Interviewer: The target is a DUF4926 domain-containing protein from Cytophagales: MNEFDLVVLQDDIADGRLKSGDVGTILTVYNEGQAFEVEFVTLTGEAIAIETLLAHQIRPVRSSEVLAVRDMTLQE

The starting design is a 77-residue minibinder: SPQEMARRYPQMLPTLEILAVRLFNNLIGAGYSREEAKDTAIEKMRRYINVRAAGFSPEIIQEFYDYAEKQAEKVAQ

Predicted structure:
């Protein structure tokens, strides 16, 4: 996984504001791919969060995947 | 217009403040010297600006670069 790759969140984080399946962009790779700085934005480009994530908390997007929408205002 | 562009990315300066702290601290934790961590954080923030502020005027982009450098120097003190 490289800088500016799209990744998929594998765990809920930020007290549930970010959910498994949310897509982020890698800004920085740390420790030879052990950790990453990842930015999450809304589909209109507003910043939600920047998170430091371990490699197991994310995975690369797959070529068979399409973008789906989640409305952040709909919480449990 | 410049005002519309500023409204579309009002988070740039606060984001650079966050990035400067996180990049510097994580690079230090990875074994970089303070000087290397500062310089590397500046370069990564410039790349962030290039990606997220594409289409802004060169003058605004330079203001973002200057702000990123200021934040990295502040954190490295």
């Amino acid at each position: 996984m490289n800088e500016f790759d799209l990744v998929v969140l594998q765990d809920d984080i930020a007290d549930g504001r970010l959910k498994s399946g949310d897509v982020g962009t890698i800004l920085t790779v740390y420790n030879e791919g052990q950790a990453f700085e990842v930015e999450f934005v809304t589909l209109t480009g507003e910043a939600i969060a920047i998170e430091t994530l371990l490699a197991h908390q994310i995975r690369p997007v797959r070529s068979s995947e399409v973008l789906a929408v989640r409305d952040m205002t709909l919480q449990e | 217009s410049p005002q519309e562009m500023a409204r579309r990315y009002p988070q740039m300066l606060p984001t650079l403040e966050i990035l400067a702290v996180r990049l510097f601290n994580n690079l230090i934790g990875a074994g970089y010297s303070r000087e290397e961590a500062k310089d590397t954080a500046i370069e990564k923030m410039r790349r962030y600006i290039n990606v997220r502020a594409a289409g802004f005027s060169p003058e605004i982009i330079q203001e973002f670069y200057d702000y990123a450098e200021k934040q990295a120097e502040k954190v490295a003190q």

Where do they meet?

Designer: Binder helices 2 and 3 lie against the target's strands, where nonpolar Phe4, Leu27 and Ile50 and aromatic Tyr30 sit among acidic Glu3, Glu37 and Glu39. All structures and binding effects here are computed predictions, not measurements. Each variant is compared with the parent sequence, the best design so far.

Interviewer: Does Arg22Trp/Arg52Glu disrupt association with the target?

Designer: Yes, predicted association weakens. Binder Arg22, on helix 2, and Arg52, on helix 3, form salt bridges with target Glu37 and Glu39, respectively. The variant has no reliable placement. Losing both positive charges probably hurts, though their effects cannot be separated here.

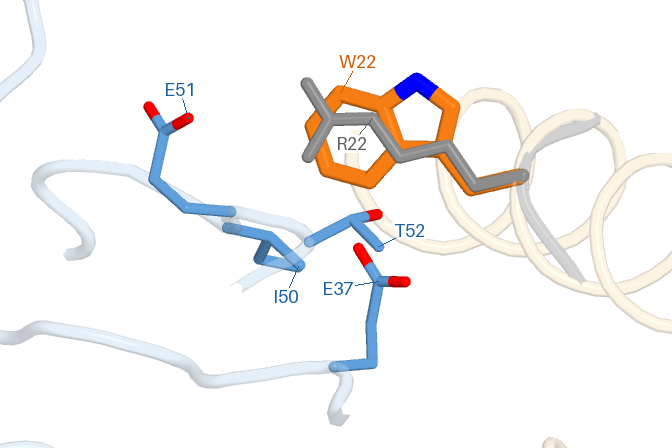
Arg22Trp is overlaid on the parent's pose, with the old side chain gray, the new one orange, and target Glu37, Ile50, Glu51 and Thr52 blue. In every panel, a dashed line is a polar contact in that particular model; the text follows the consensus of the predictions, so the two can differ.

Interviewer: Is Asn26Ile expected to keep, gain or lose binding?

Designer: It is expected to lose binding. Binder Asn26, on helix 2, hydrogen-bonds to target Tyr30 and Thr52. The new pose is uncertain, but an isoleucine side chain can make neither bond.

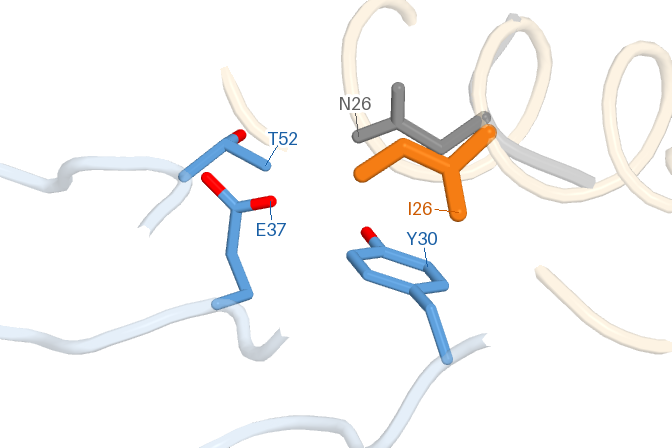
Asn26Ile is overlaid near target Tyr30, Glu37 and Thr52.

Interviewer: With Leu23Phe, does the binder become less sticky?

Designer: No, it is predicted to become far stickier. On helix 2, leucine rests against target Thr28, while phenylalanine also reaches Glu37, suggesting that the broad ring fills the space better. Binder Arg7, Gln11 and Lys44 gain interactions too. This becomes the parent sequence.

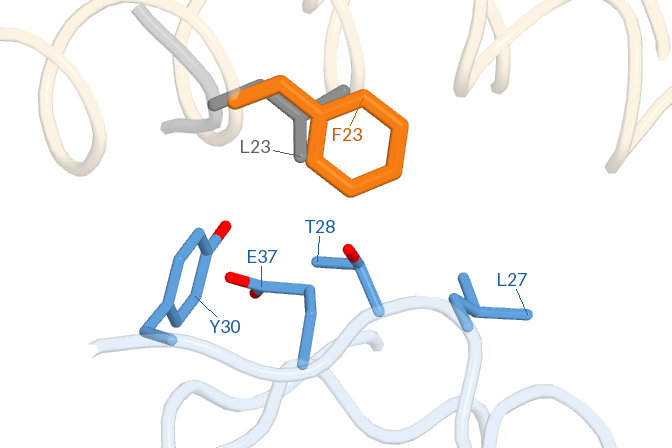
Leu23Phe is shown with target Leu27, Thr28, Tyr30 and Glu37.

Interviewer: If we swap in Arg22Ala, does the binder hold on differently?

Designer: Yes, its modelled hold is far weaker. Besides pairing with target Glu37, the arginine lies against it and hydrogen-bonds to the backbone of target Ile50. Alanine has neither the reach nor the charge, and no convincing pose emerges.

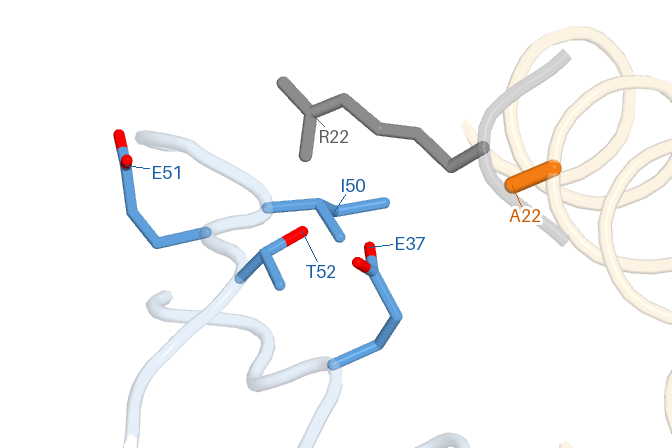
Arg22Ala is shown with target Glu37, Ile50, Glu51 and Thr52.

Interviewer: Does Tyr48Ser/Arg52Pro push affinity up or down?

Designer: Sharply down in the prediction, with the pose unresolved. Binder Tyr48 covers target Leu27 and hydrogen-bonds to Glu39, while binder Arg52 engages target Glu39 and Thr25. Serine is probably too short, and proline removes a charge and may distort helix 3. Either edit could be responsible.

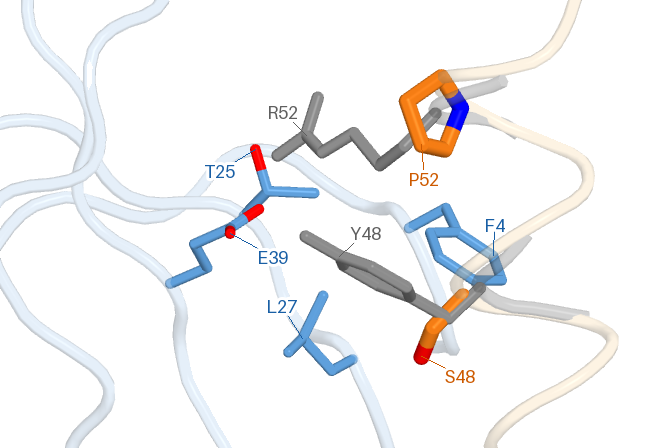
Tyr48Ser/Arg52Pro is overlaid near target Phe4, Thr25, Leu27 and Glu39.

Interviewer: Does Arg7Lys/Phe23Gly disrupt association?

Designer: Yes, severe disruption is predicted, with no dependable pose. Binder Arg7, on helix 1, hydrogen-bonds to target Thr44, and binder Phe23 covers target Thr28 and Glu37. Glycine removes the ring and may loosen the helix, but the shorter lysine could also contribute.

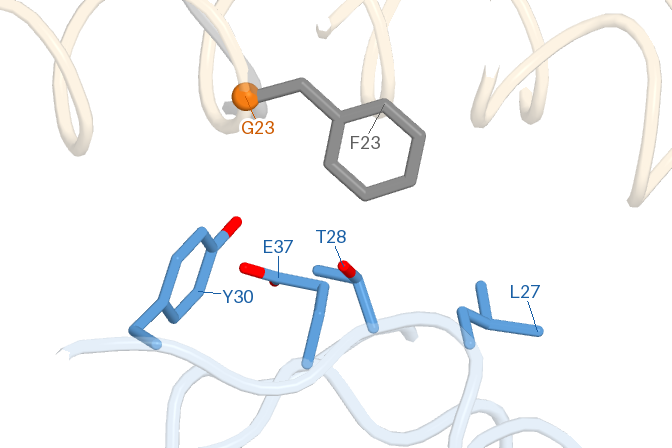
Phe23Gly is overlaid near target Leu27, Thr28, Tyr30 and Glu37.

Interviewer: Should Asn26Leu keep, gain or lose binding?

Designer: A large loss is expected. In this parent sequence, the asparagine hydrogen-bonds to target Tyr30, Glu37 and Thr52. Leucine, like isoleucine, leaves the placement uncertain, suggesting that this polar patch needs a hydrogen-bonding partner.

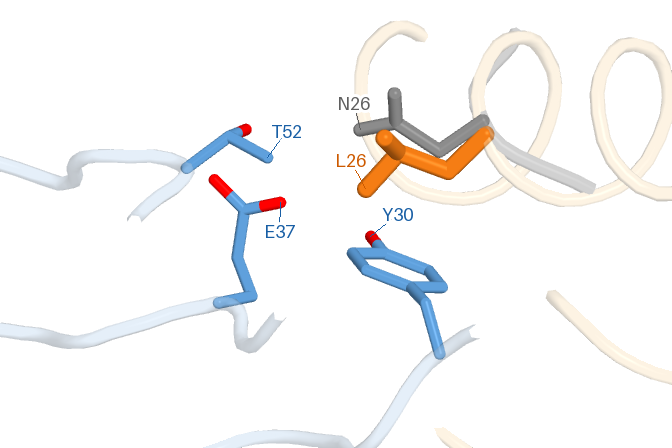
Asn26Leu is overlaid near target Tyr30, Glu37 and Thr52.

Interviewer: Does Arg22Met make the binder less sticky?

Designer: Yes, far less sticky by prediction, and without a clear pose. Methionine is long and flexible but cannot form the salt bridge to target Glu37 or donate a hydrogen bond to the Ile50 backbone. Length alone seems insufficient.

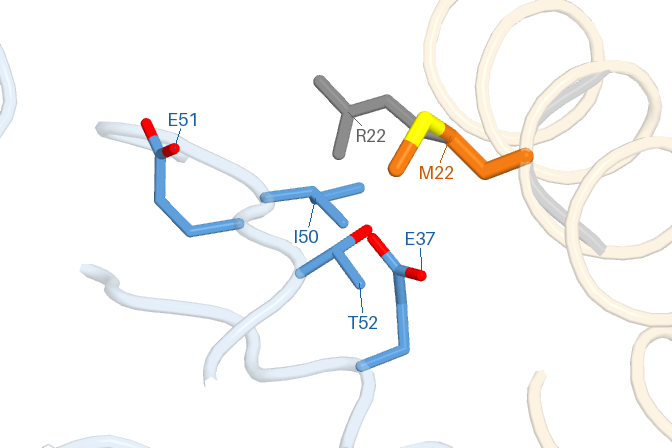
Arg22Met is overlaid near target Glu37, Ile50, Glu51 and Thr52.

Interviewer: Does Leu19Phe/Arg22His change the binder's hold?

Designer: Yes, the computed hold is much poorer. Binder Leu19, on helix 2, nestles against target Leu27 and Ile50, where phenylalanine might be crowded. Histidine, shorter than arginine and mostly neutral, probably pairs poorly with target Glu37. With two edits and no trustworthy pose, the cause stays open.

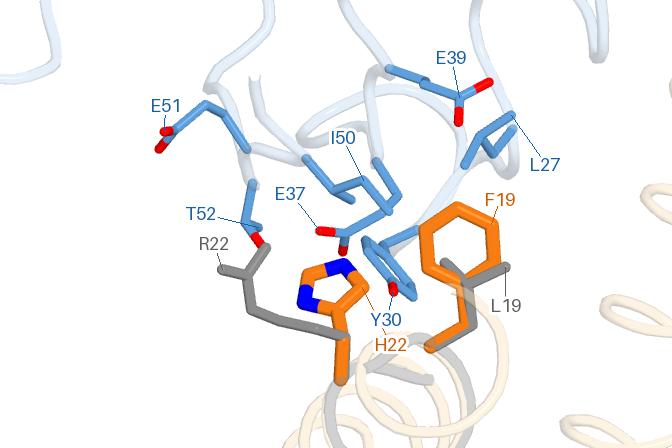
Leu19Phe/Arg22His is overlaid near target residues including Leu27, Glu37 and Ile50.

Interviewer: Which way does Arg8Glu push affinity?

Designer: Down, according to the prediction. Binder Arg8, on helix 1, only grazes target Glu39, Val41 and Gly45. Glutamate makes no lasting contact, and binder Arg7 stops resting against target Thr44. The acidic target may repel the new negative charge from a distance.

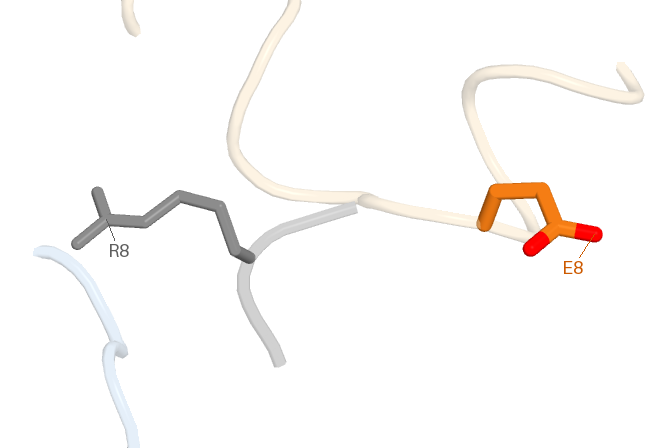
Arg8Glu is shown with the old binder laid onto the new pose.

Interviewer: Does Arg47Lys disrupt association?

Designer: No, predicted association is about the same. From helix 3, either side chain pairs with target Glu3 and leans on Phe4, so a long, positive residue seems sufficient. Binder Arg7 loses its packing against target Thr44 here too, so that contact may matter little. The parent sequence keeps arginine.

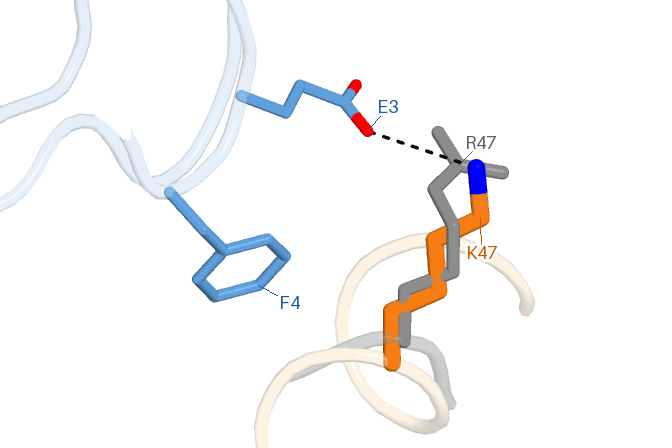
Arg47Lys is shown with target Glu3 and Phe4.

Interviewer: Would Arg22His/Lys44Glu keep, gain or lose binding?

Designer: It is predicted to lose heavily, with no secure placement. Binder Lys44, on helix 3, pairs with target Glu3 and hydrogen-bonds to Thr28. Glutamate there could repel Glu3, while histidine probably gives up the bridge to target Glu37. Their shares are unknown.

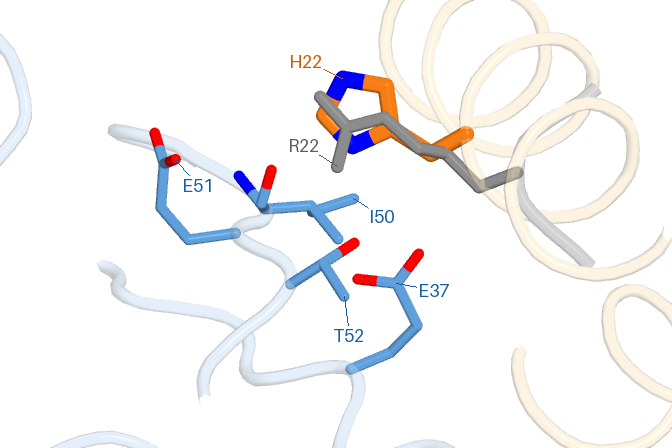
Arg22His is shown with target Glu37, Ile50, Glu51 and Thr52.

Interviewer: With Leu27Phe in the binder, is it less sticky?

Designer: No, it is modelled as stickier. The leucine, on helix 2, has no consistent target contact, whereas phenylalanine reaches target Tyr30, plausibly adding useful aromatic packing. Binder Arg8 gains a hydrogen bond to the backbone of target Gly45, while binder Lys44 trades its bond to target Thr28 for packing against Glu3. This becomes the parent sequence.

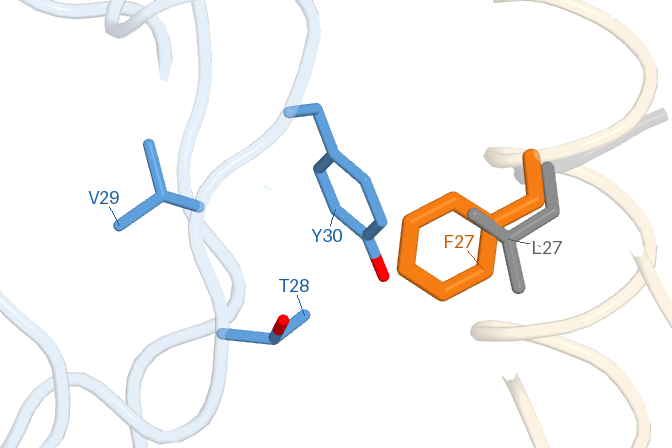
Leu27Phe is shown with target Thr28, Val29 and Tyr30.

Interviewer: If we swap in Arg52Ile, does the hold change?

Designer: Yes, the predicted hold weakens greatly, and the pose becomes doubtful. Isoleucine cannot replace the salt bridge to target Glu39. This single edit suggests that binder Arg52 matters in its own right.

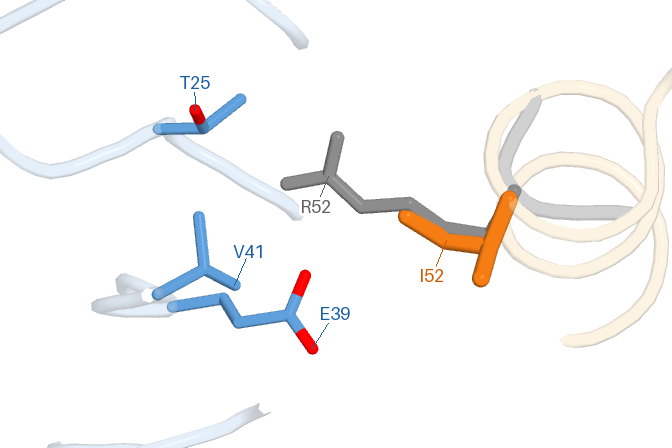
Arg52Ile is overlaid near target Thr25, Glu39 and Val41.

Interviewer: Does Tyr48Ser alone move affinity up or down?

Designer: Computed affinity goes far down, with no settled pose. Serine keeps a hydroxyl, but the tyrosine ring is probably needed both to cover target Leu27 and to carry that hydroxyl out to Glu39.

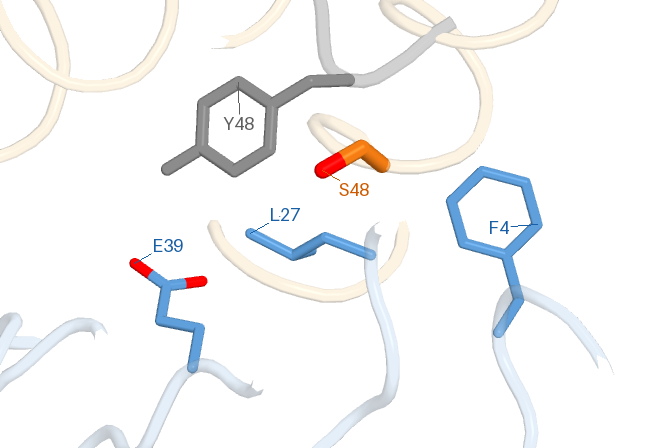
Tyr48Ser is shown with target Phe4, Leu27 and Glu39.

Interviewer: Does Lys44Leu disrupt association?

Designer: Yes, the predicted disruption is large. Leucine still touches target Thr28 but loses the packing and salt bridge with Glu3, so the charge appears important. Binder Arg7, Arg8 and Gln11 also shed contacts.

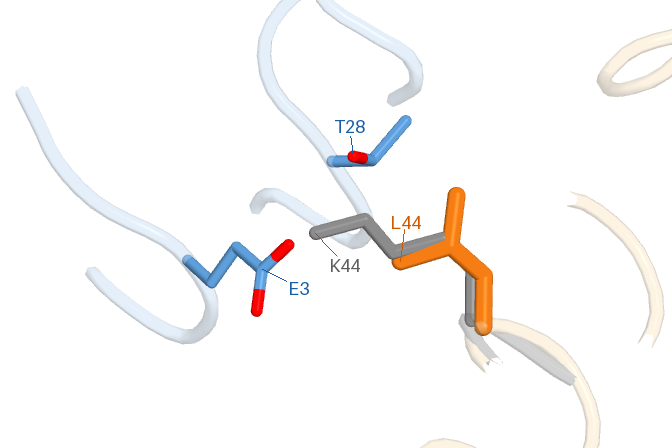
Lys44Leu is shown with target Glu3 and Thr28.

Interviewer: Is Ile18Glu/Gly29Ala likely to keep, gain or lose binding?

Designer: It is expected to gain binding. Neither original helix 2 residue steadily touches the target. The new Glu18 lies against target Ile50, while Ala29 makes no regular contact but may stabilize the helix. Binder Arg22 adds packing against target Ile50 and a hydrogen bond to Thr52, though binder Asn26 loses its bond to target Tyr30. Neither edit can take sole credit, and both enter the parent sequence.

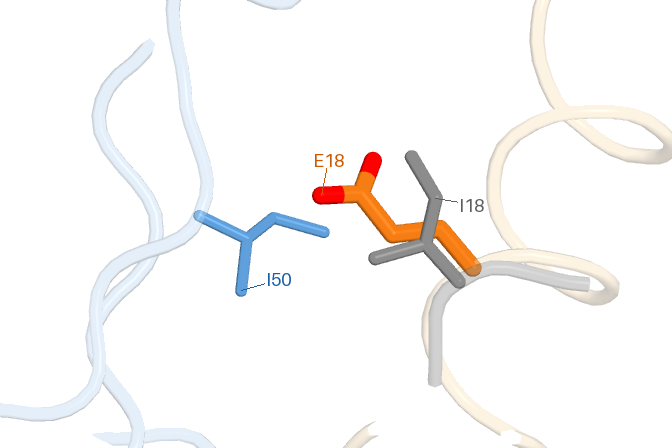
Ile18Glu is shown with target Ile50.

Interviewer: Does Phe23Tyr leave the binder less sticky?

Designer: Yes, less sticky in the prediction. Tyrosine adds a hydrogen bond to target Thr28, and binder Asn26 regains its bond to target Tyr30. However, the ring loses contact with target Leu27, as does binder Arg47 with target Phe4. The new bonds apparently do not repay the lost packing.

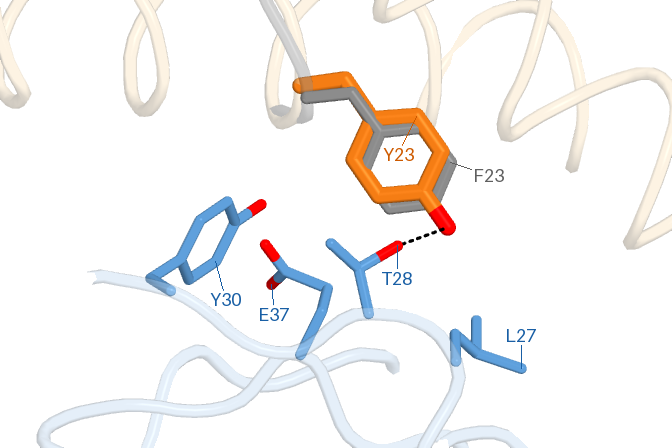
Phe23Tyr is shown with target Leu27, Thr28, Tyr30 and Glu37.

Interviewer: With Glu18Arg, does the binder hold on differently?

Designer: Yes, its modelled hold weakens. Glutamate rests against target Ile50, whereas arginine finds no stable partner on the target. Even against an acidic surface, positive charge seems to need suitable placement.

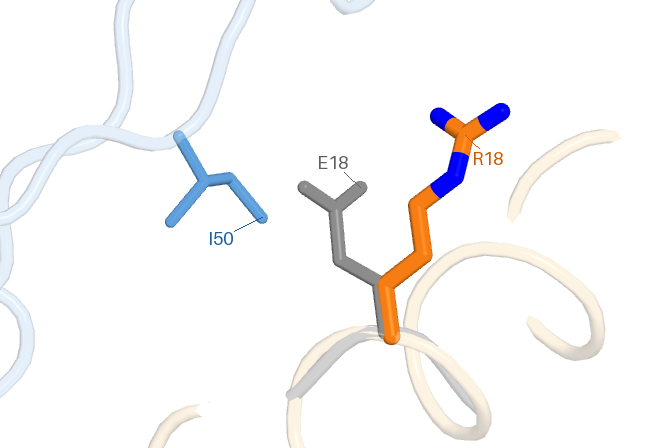
Glu18Arg is shown with target Ile50.

Interviewer: Which design ranks best overall?

Designer: The one carrying Ile18Glu/Leu23Phe/Leu27Phe/Gly29Ala, which has a confidently modelled interface and is predicted to bind far better than the start: SPQEMARRYPQMLPTLEELAVRFFNNFIAAGYSREEAKDTAIEKMRRYINVRAAGFSPEIIQEFYDYAEKQAEKVAQ

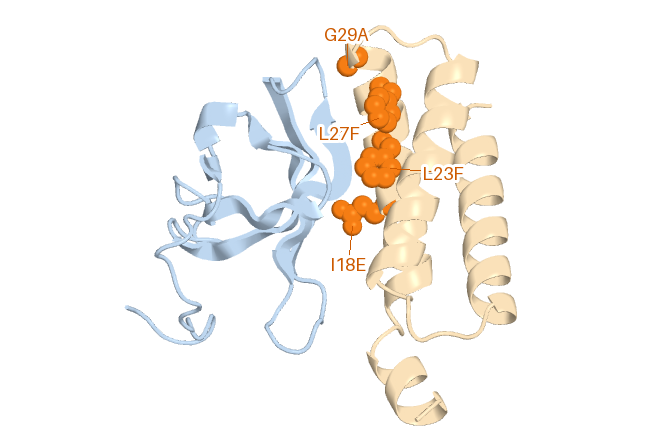
The whole final complex shows the target in pale blue, the binder in pale orange, and side chains that differ from the start as orange spheres.

Interviewer: What does this target want from a binder?

Designer: The predictions favor positive side chains facing its glutamates: binder Arg22 at target Glu37, binder Arg52 at target Glu39, and binder Lys44 plus arginine or lysine at 47 beside target Glu3. They also favor hydrogen bonds from binder Asn26 to target Glu37 and Thr52, and from binder Tyr48 to target Glu39.

For packing, they favor phenylalanine at binder position 23, over target Leu27, Thr28 and Glu37, and at binder position 27, against target Tyr30. Binder Leu19, Tyr48 and Val51 cover the nonpolar surface of target Leu27, Ile50 and Phe4, and binder Glu18 and Ala29 are favored as a pair.

In the binder, they argue against removing those salt bridges, making position 26 hydrophobic, shrinking Tyr48, adding a hydroxyl to Phe23, or placing glutamate at 8 or arginine at 18.